Designing a nanobody against a bacterial gamma carbonic anhydrase family protein

A glutamate stands out from a helix of our target, a bacterial protein of the gamma carbonic anhydrase family, with a histidine one turn away and several loops nearby. Our binder is a nanobody that lies across this surface. Every structure and binding change here is a computational prediction rather than an observation.

The target sequence: MILAPYISSKPELIDPSTIFVAEGAVIRGYVILHPYVNIWFNAVIRGDCDRIEIGPGTNIQDGAVLHTDPEFPLSIGSNVTVGHQATLHGCQVGDECIIGMGACILNGAKIGKNSIIGAHALIPEGREIPPKSLVVGVPGKVVRQLGESDIERIRQNAAHYVEYAQLYKQRTQSSEDTVTASRNIPDNA

The starting nanobody: QVQLQESGGGLVQAGGSLRLSCAASGNISNIFYTGWYRQAPGKEREFVAGILPVGYTNYADSVKGRFTISRDNAKNTVYLQMNSLKPEDTAVYYCAVPLWSPGGIGDFDQYWGQGTQVTVSS

In silico complex, binder last:
Amino acid sequence: MILAPYISSKPELIDPSTIFVAEGAVIRGYVILHPYVNIWFNAVIRGDCDRIEIGPGTNIQDGAVLHTDPEFPLSIGSNVTVGHQATLHGCQVGDECIIGMGACILNGAKIGKNSIIGAHALIPEGREIPPKSLVVGVPGKVVRQLGESDIERIRQNAAHYVEYAQLYKQRTQSSEDTVTASRNIPDNA
Amino acid sequence: QVQLQESGGGLVQAGGSLRLSCAASGNISNIFYTGWYRQAPGKEREFVAGILPVGYTNYADSVKGRFTISRDNAKNTVYLQMNSLKPEDTAVYYCAVPLWSPGGIGDFDQYWGQGTQVTVSS
């Protein structure tokens, strides 16, 4: 018996020419990707049980897993970094956050904007993290408030990944001619 | 190594417009993100707008719909068009570009311009 209502739904890419999806990534179901979203190698984004929506300029790094349960949609804001092998399940992440590599965020959790979730932190079901929080540990604890310099670092990291994705996109499009290391992406300054 | 020069500031009445320019020179081959920031007297420097070479932009909530950031890659110049100016926009405006840091974690140093004063009278 199939219990996932969106198995046959197709992902929607808004302004697809700006979106990067690396080799090995799997995107299935009710998934909405906004402009400049970049999805890295072997990431799994499976919106078969409920909606997944990923805001503009957000990066989903290598091996990250995004999934949902019925009545627990996953939303991720703009300019968010989702670190390598992070697991986000049926949660809400505000704009301009960093989700540390290997972090695990469970159903109904809400991460306030401009927050950093530390590497391998666990955010339990239904937990609400205030904006501008640095959270570490298992279970996650708020250990300080973030300042404007921290938030600027979050913005710059997301911006860096957008540019990095555009470089990969150009290189992948010319892969037949890139056997030699001397064939670089054209100057974009 | 990198020099940034802001221009276009001045005195303007509320509701008016100004266009700021940030011209980059020197060792600029690795500039990817350029930001505009502002600092009012007695306040911390705050983000205003940012742009990537590919054209992706973002804005502080306080300026969305009024300010437009753009770039001319051939001239290595980034512009900030400021419309519907308010007295609260009065500040020294700076452009900045991040320094590439090996390792990618920790404090980001930035190259900053000298700043240009914008004063909005009521």

Numbering runs sequentially along each chain, without an antibody scheme. Mutations are always in the binder, and each candidate is compared with the working design, the best so far.

Binder Tyr33 rests on target Ala159, and binder Phe108 on target Arg153. Is binding worse or better with Tyr33Arg/Phe108Leu? Worse, the model predicts. Arg33 forms a salt bridge with target Glu163 and hydrogen bonds to Gln156 and His160, while Leu108 meets Gln156. But binder Phe32 loses its contacts, so the new bonds may come at the expense of packing. We keep the starting design.

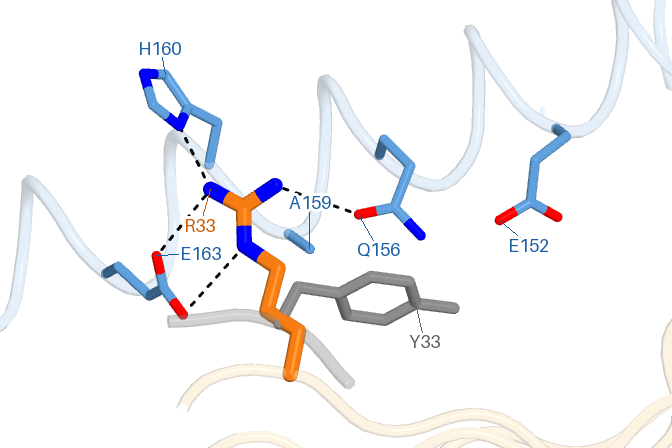
Tyr33Arg is shown near Gln156, His160 and Glu163, with the old side chain gray, the new one orange and target residues blue. Each close-up shows one of several predicted models, with close polar atoms joined by dashes; the text follows the consensus of the predictions, so the two can differ.

Binder Val54 touches target Gln166 and makes a backbone hydrogen bond to Tyr36, while binder Gly106 grazes target Arg153. After Val54Phe/Gly106Trp, does binding go down? Yes, predicted binding falls sharply, and the model cannot place the candidate reliably. One or both large rings may simply not fit.

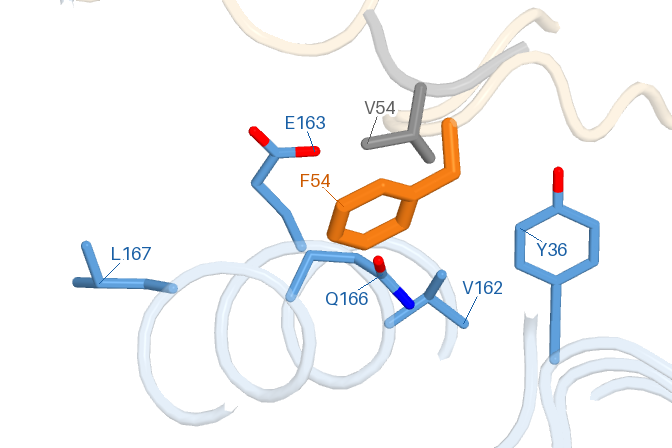
Val54Phe, laid onto the earlier design's pose, appears with target Tyr36, Glu163 and Gln166.

Binder Phe32 lies against target His160 and Glu163, and neighboring Tyr33 against Ala159. Should we expect Phe32Val/Tyr33Ile to keep, gain or lose binding? It is expected to lose a great deal, and no convincing complex emerges. Short, branched side chains probably cover the helix less well than two rings.

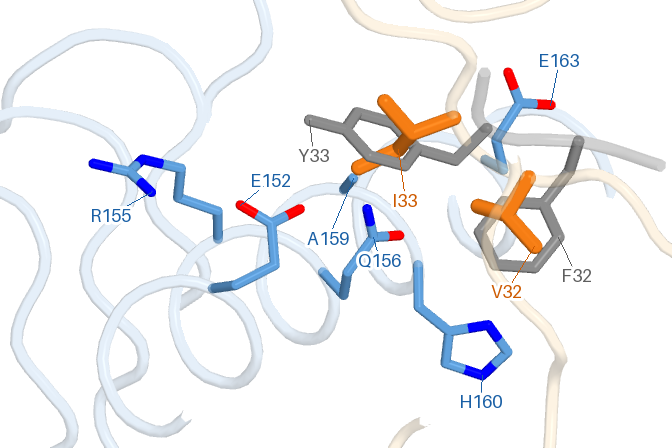
Phe32Val/Tyr33Ile is shown with target Ala159, His160 and Glu163.

Binder Pro98, in CDR3, scarcely reaches target Gln156. Up, down or flat: where does Pro98Leu take binding? Up, by prediction. Leu98 settles against Gln156, and binder Leu52 and Trp100 gain contact with target Glu163, although binder Gln110 loses its hydrogen bond to Gln156. The longer side chain seems to fill a gap. This becomes the working design.

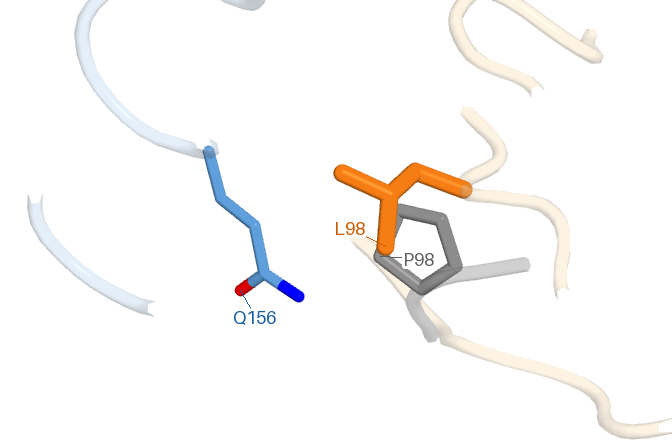
Pro98Leu is shown beside target Gln156.

Binder Tyr56 nestles among target Tyr36, Pro56, Gly57, Asn79 and Val162, hydrogen bonding to Asn79 and the Pro56 backbone. If Tyr56Glu were the only difference, would binding remain the same? No, it is predicted to drop steeply, with no dependable binding position. Glutamate probably cannot replace the ring's broad surface, and its charge would be costly to bury.

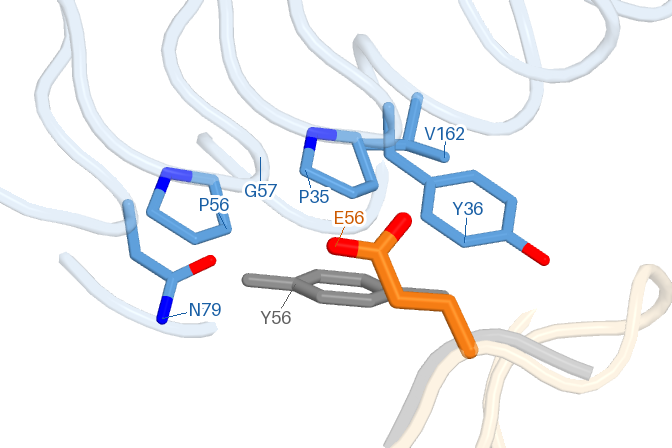
Tyr56Glu, laid onto the earlier design's pose, appears with target Tyr36, Pro56, Asn79 and Val162.

Binder Thr57 has no lasting target contact, whereas binder Trp100 touches target His160, Glu163, Tyr164 and Leu167. Is Thr57Ile/Trp100Phe likely to gain or lose affinity? It is predicted to gain. Phe100 keeps all those partners except Tyr164, Ile57 stays off the target, and binder Phe32 picks up target Ala159. The smaller ring may fit better, or isoleucine may steady CDR2; we cannot separate the two. Both join the working design.

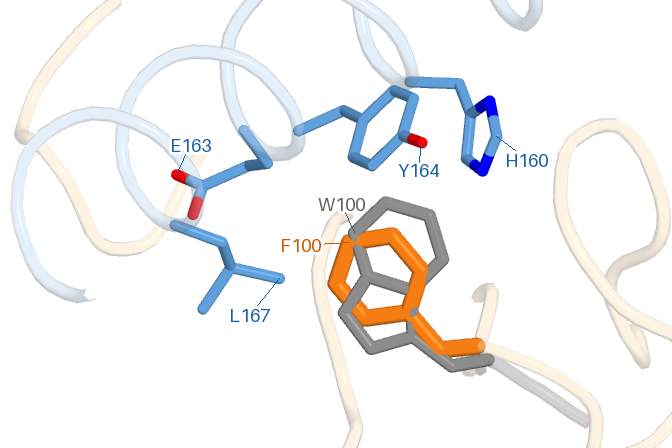
Trp100Phe is shown with target His160, Glu163, Tyr164 and Leu167.

Binder Pro53 leans on target Glu163, and binder Phe108 now on Gln156 and His160. Is binding worse or better with Pro53Ser/Phe108Ile? Neither: the prediction is about the same. Ser53 hydrogen bonds to Glu163 through backbone and side chain, but Ile108 keeps only His160, and binder Phe32 and Tyr33 leave target Ala159. Gains and losses may cancel. The working design stands.

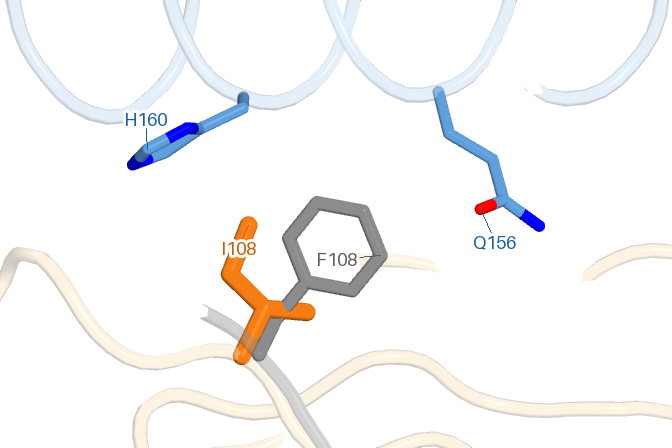
Phe108Ile is shown with target Gln156 and His160.

Binder Gly55 only brushes target Tyr36. Does Gly55Leu bring binding down? Yes, far down in the model. Leu55 still hardly touches Tyr36, and binder Phe100 even gains target Tyr164, so the contacts do not explain it. Perhaps this CDR2 turn needs a backbone shape that glycine adopts most easily.

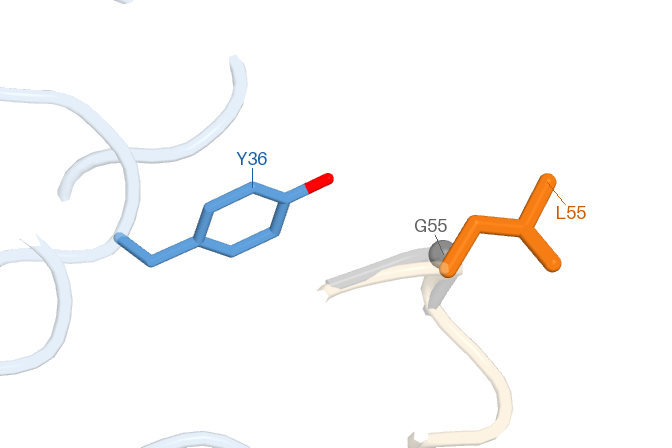
Gly55Leu is shown beside target Tyr36.

Binder Leu52 covers target Ala159, Val162 and Glu163, and binder Ile105 touches target Tyr164. Will Leu52Asp/Ile105Leu keep, gain or lose binding? A large loss is predicted, and the complex becomes uncertain. Aspartate is the likelier cause, since it would bring negative charge to a nonpolar patch beside a glutamate, but it is not tested alone.

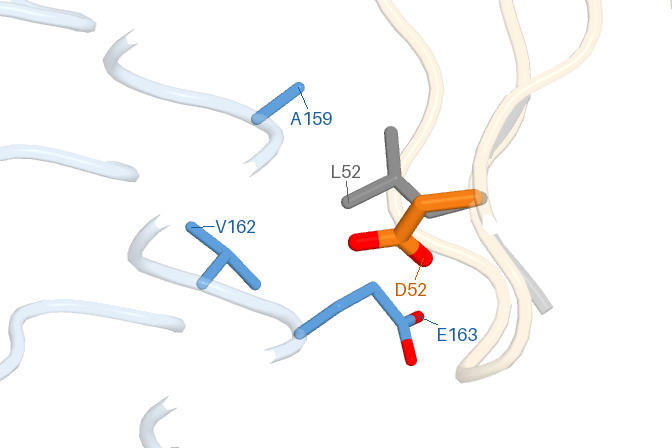
Leu52Asp, laid onto the earlier design's pose, appears with target Ala159, Val162 and Glu163.

Binder Tyr33 sits on target Ala159, and binder Leu98 on Gln156. Does Tyr33Phe/Leu98Ile send binding up, down or nowhere? Down, as computed. Ile98 retains Gln156, but Phe33 nearly loses Ala159. Binder Ile105 gives up target Tyr164 as Phe100 gains it, and binder Ser101 adds a backbone hydrogen bond to target His160. Even these conservative changes seem to disturb the fit.

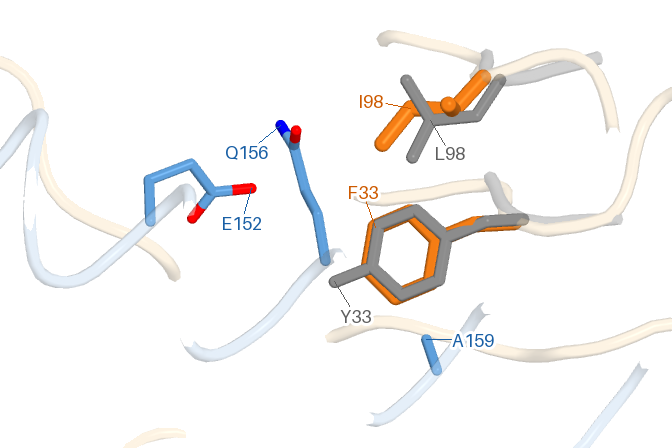
Tyr33Phe/Leu98Ile is shown with target Glu152, Gln156 and Ala159.

Binder Phe32 spans target Ala159, His160 and Glu163. With Phe32Ile alone, would binding stay the same? No, it is predicted to decrease. Ile32 misses Ala159, and binder Phe100 loses Glu163. New contacts from binder Phe108 to target Asn157 and binder Gln110 to target Gln156 evidently do not compensate. This single mutation suggests that the broad ring matters.

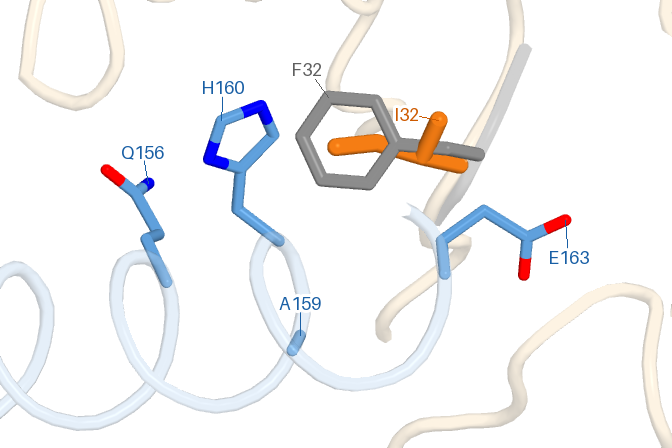
Phe32Ile is shown with target Ala159, His160 and Glu163.

Binder Pro53 still touches target Glu163, and binder Asn58 hydrogen bonds to target Asn79. Is Pro53Arg/Asn58Leu likely to gain or lose affinity? The model predicts a gain. Arg53 makes a backbone hydrogen bond to Glu163, and Leu58 lies against target Arg155, while binder Phe32 and Tyr33 leave Ala159. Unlike proline, arginine has a backbone NH to donate, and leucine suits the nonpolar stem of Arg155. Either may help, and we carry both forward.

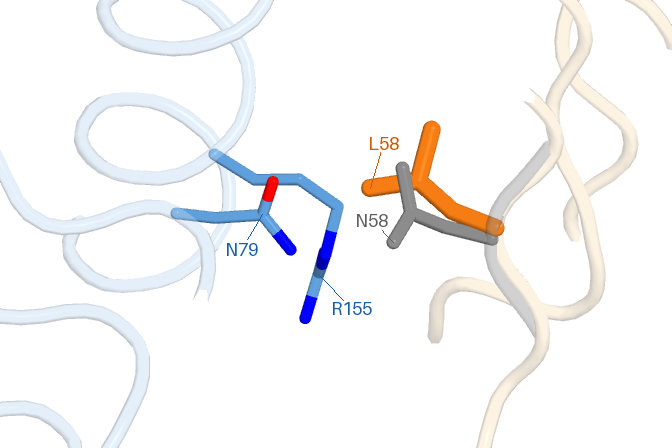
Asn58Leu is shown with target Asn79 and Arg155.

Binder Phe100 contacts target His160, Glu163 and Leu167, and binder Ile105 contacts Tyr164. Is binding worse or better with Phe100His/Ile105Gln? Neither, with little predicted change. His100 hydrogen bonds to Glu163, while Gln105 merely skims His160 and Tyr164. Binder Arg53 gains a salt bridge to Glu163, but it and Val54 lose their backbone bonds there, and Leu52 loses that contact too. The new polar interactions apparently offset the losses. We keep the working design.

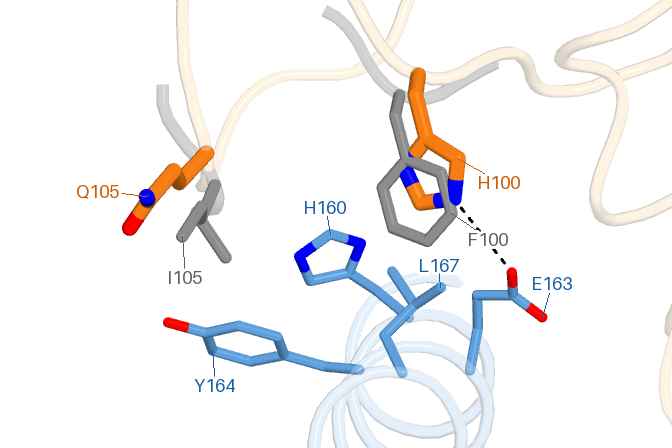
Phe100His/Ile105Gln is shown with target His160, Glu163, Tyr164 and Leu167.

Binder Leu52 presses on target Ala159, Val162 and Glu163, and binder Leu98 on Gln156. After Leu52Asn/Leu98Ser, does binding fall? Yes, according to the model. Asn52 hydrogen bonds to the Ala159 backbone and Ser98 to Gln156. Binder Phe32 and Tyr33 shift toward Gln156, and binder Glu44 lets go of target Glu148. Hydrogen bonds seem a poor exchange for the packing of two leucines.

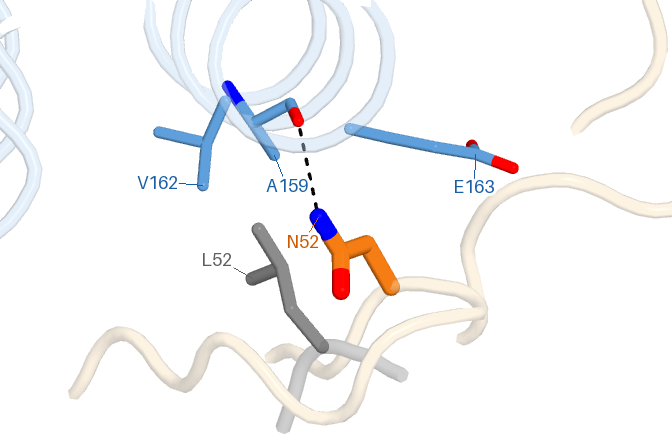
Leu52Asn is shown with target Ala159, Val162 and Glu163.

Binder Phe32 meets target His160 and Glu163, and binder Phe108 meets Gln156 and His160. Do we expect Phe32Leu/Phe108Met to keep, gain or lose binding? A loss is expected. Leu32 retains only Glu163 and Met108 only His160. Binder Arg53 gains a salt bridge to Glu163 and Ile105 reaches His160, but the reduced aromatic coverage probably outweighs both.

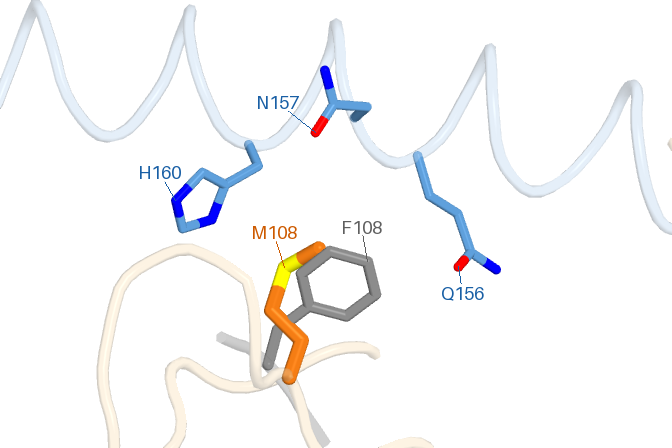
Phe108Met is shown with target Gln156, Asn157 and His160.

Binder Tyr56 remains among target Tyr36, Pro56, Gly57, Asn79 and Val162. Is binding up, down or flat with Tyr56His? Down, the model says. His56 keeps most neighbors and the hydrogen bond to Asn79, but loses its packing against Asn79 and its bond to the Pro56 backbone. Binder Glu46 also approaches the like-charged target Glu148. The smaller ring probably lacks tyrosine's reach.

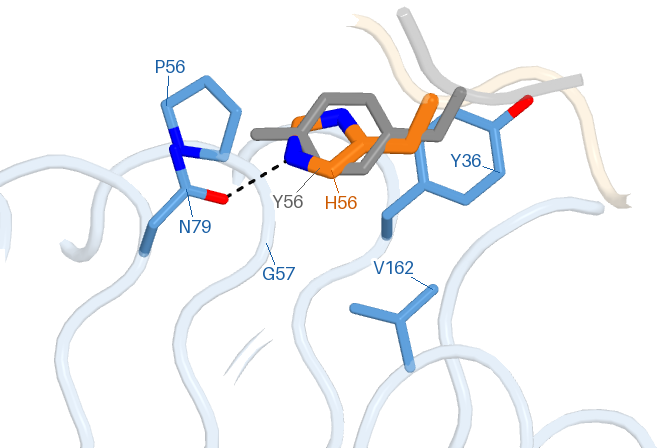
Tyr56His is shown with target Tyr36, Pro56, Gly57, Asn79 and Val162.

The best design overall carries Pro53Arg/Thr57Ile/Asn58Leu/Pro98Leu/Trp100Phe. It is predicted to bind far better than the start, with a confidently modelled interface.

Its sequence: QVQLQESGGGLVQAGGSLRLSCAASGNISNIFYTGWYRQAPGKEREFVAGILRVGYILYADSVKGRFTISRDNAKNTVYLQMNSLKPEDTAVYYCAVLLFSPGGIGDFDQYWGQGTQVTVSS

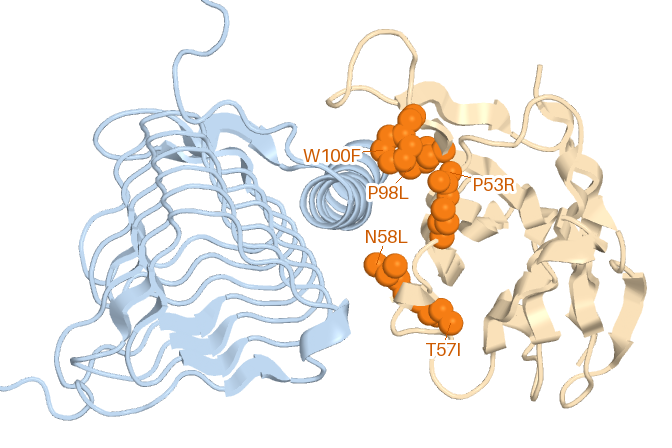
The whole final complex shows the target in pale blue, the binder in pale orange and the side chains that differ from the start as orange spheres.

What, then, does this target want? The predictions favor nonpolar coverage of its helix: binder Phe32 over target His160 and Glu163, Leu52 over Ala159 and Val162, and Leu98 against Gln156. At the target's loops they favor binder Tyr56, with both its ring and its hydroxyl, next to Gly55. Binder Phe100, Ile105 and Phe108 extend the coverage, though some paired replacements there hold level.

Binder Arg53 and Leu58 are favored as a pair, offering a backbone hydrogen bond to target Glu163 and a nonpolar surface to target Arg155. In the framework, binder Tyr37, Glu44, Phe47 and Asp61 meet target Glu152, Glu148, Arg155 and Lys113 respectively, but their importance is untested.

The predictions argue against replacing the rings at binder positions 32 and 56 or putting a large side chain at 55. From paired mutations, they also caution against changing Tyr33, making 52 and 98 polar, or adding bulk at 54 and 106. Here, a new hydrogen bond or salt bridge does not reliably repay the packing given up to make it.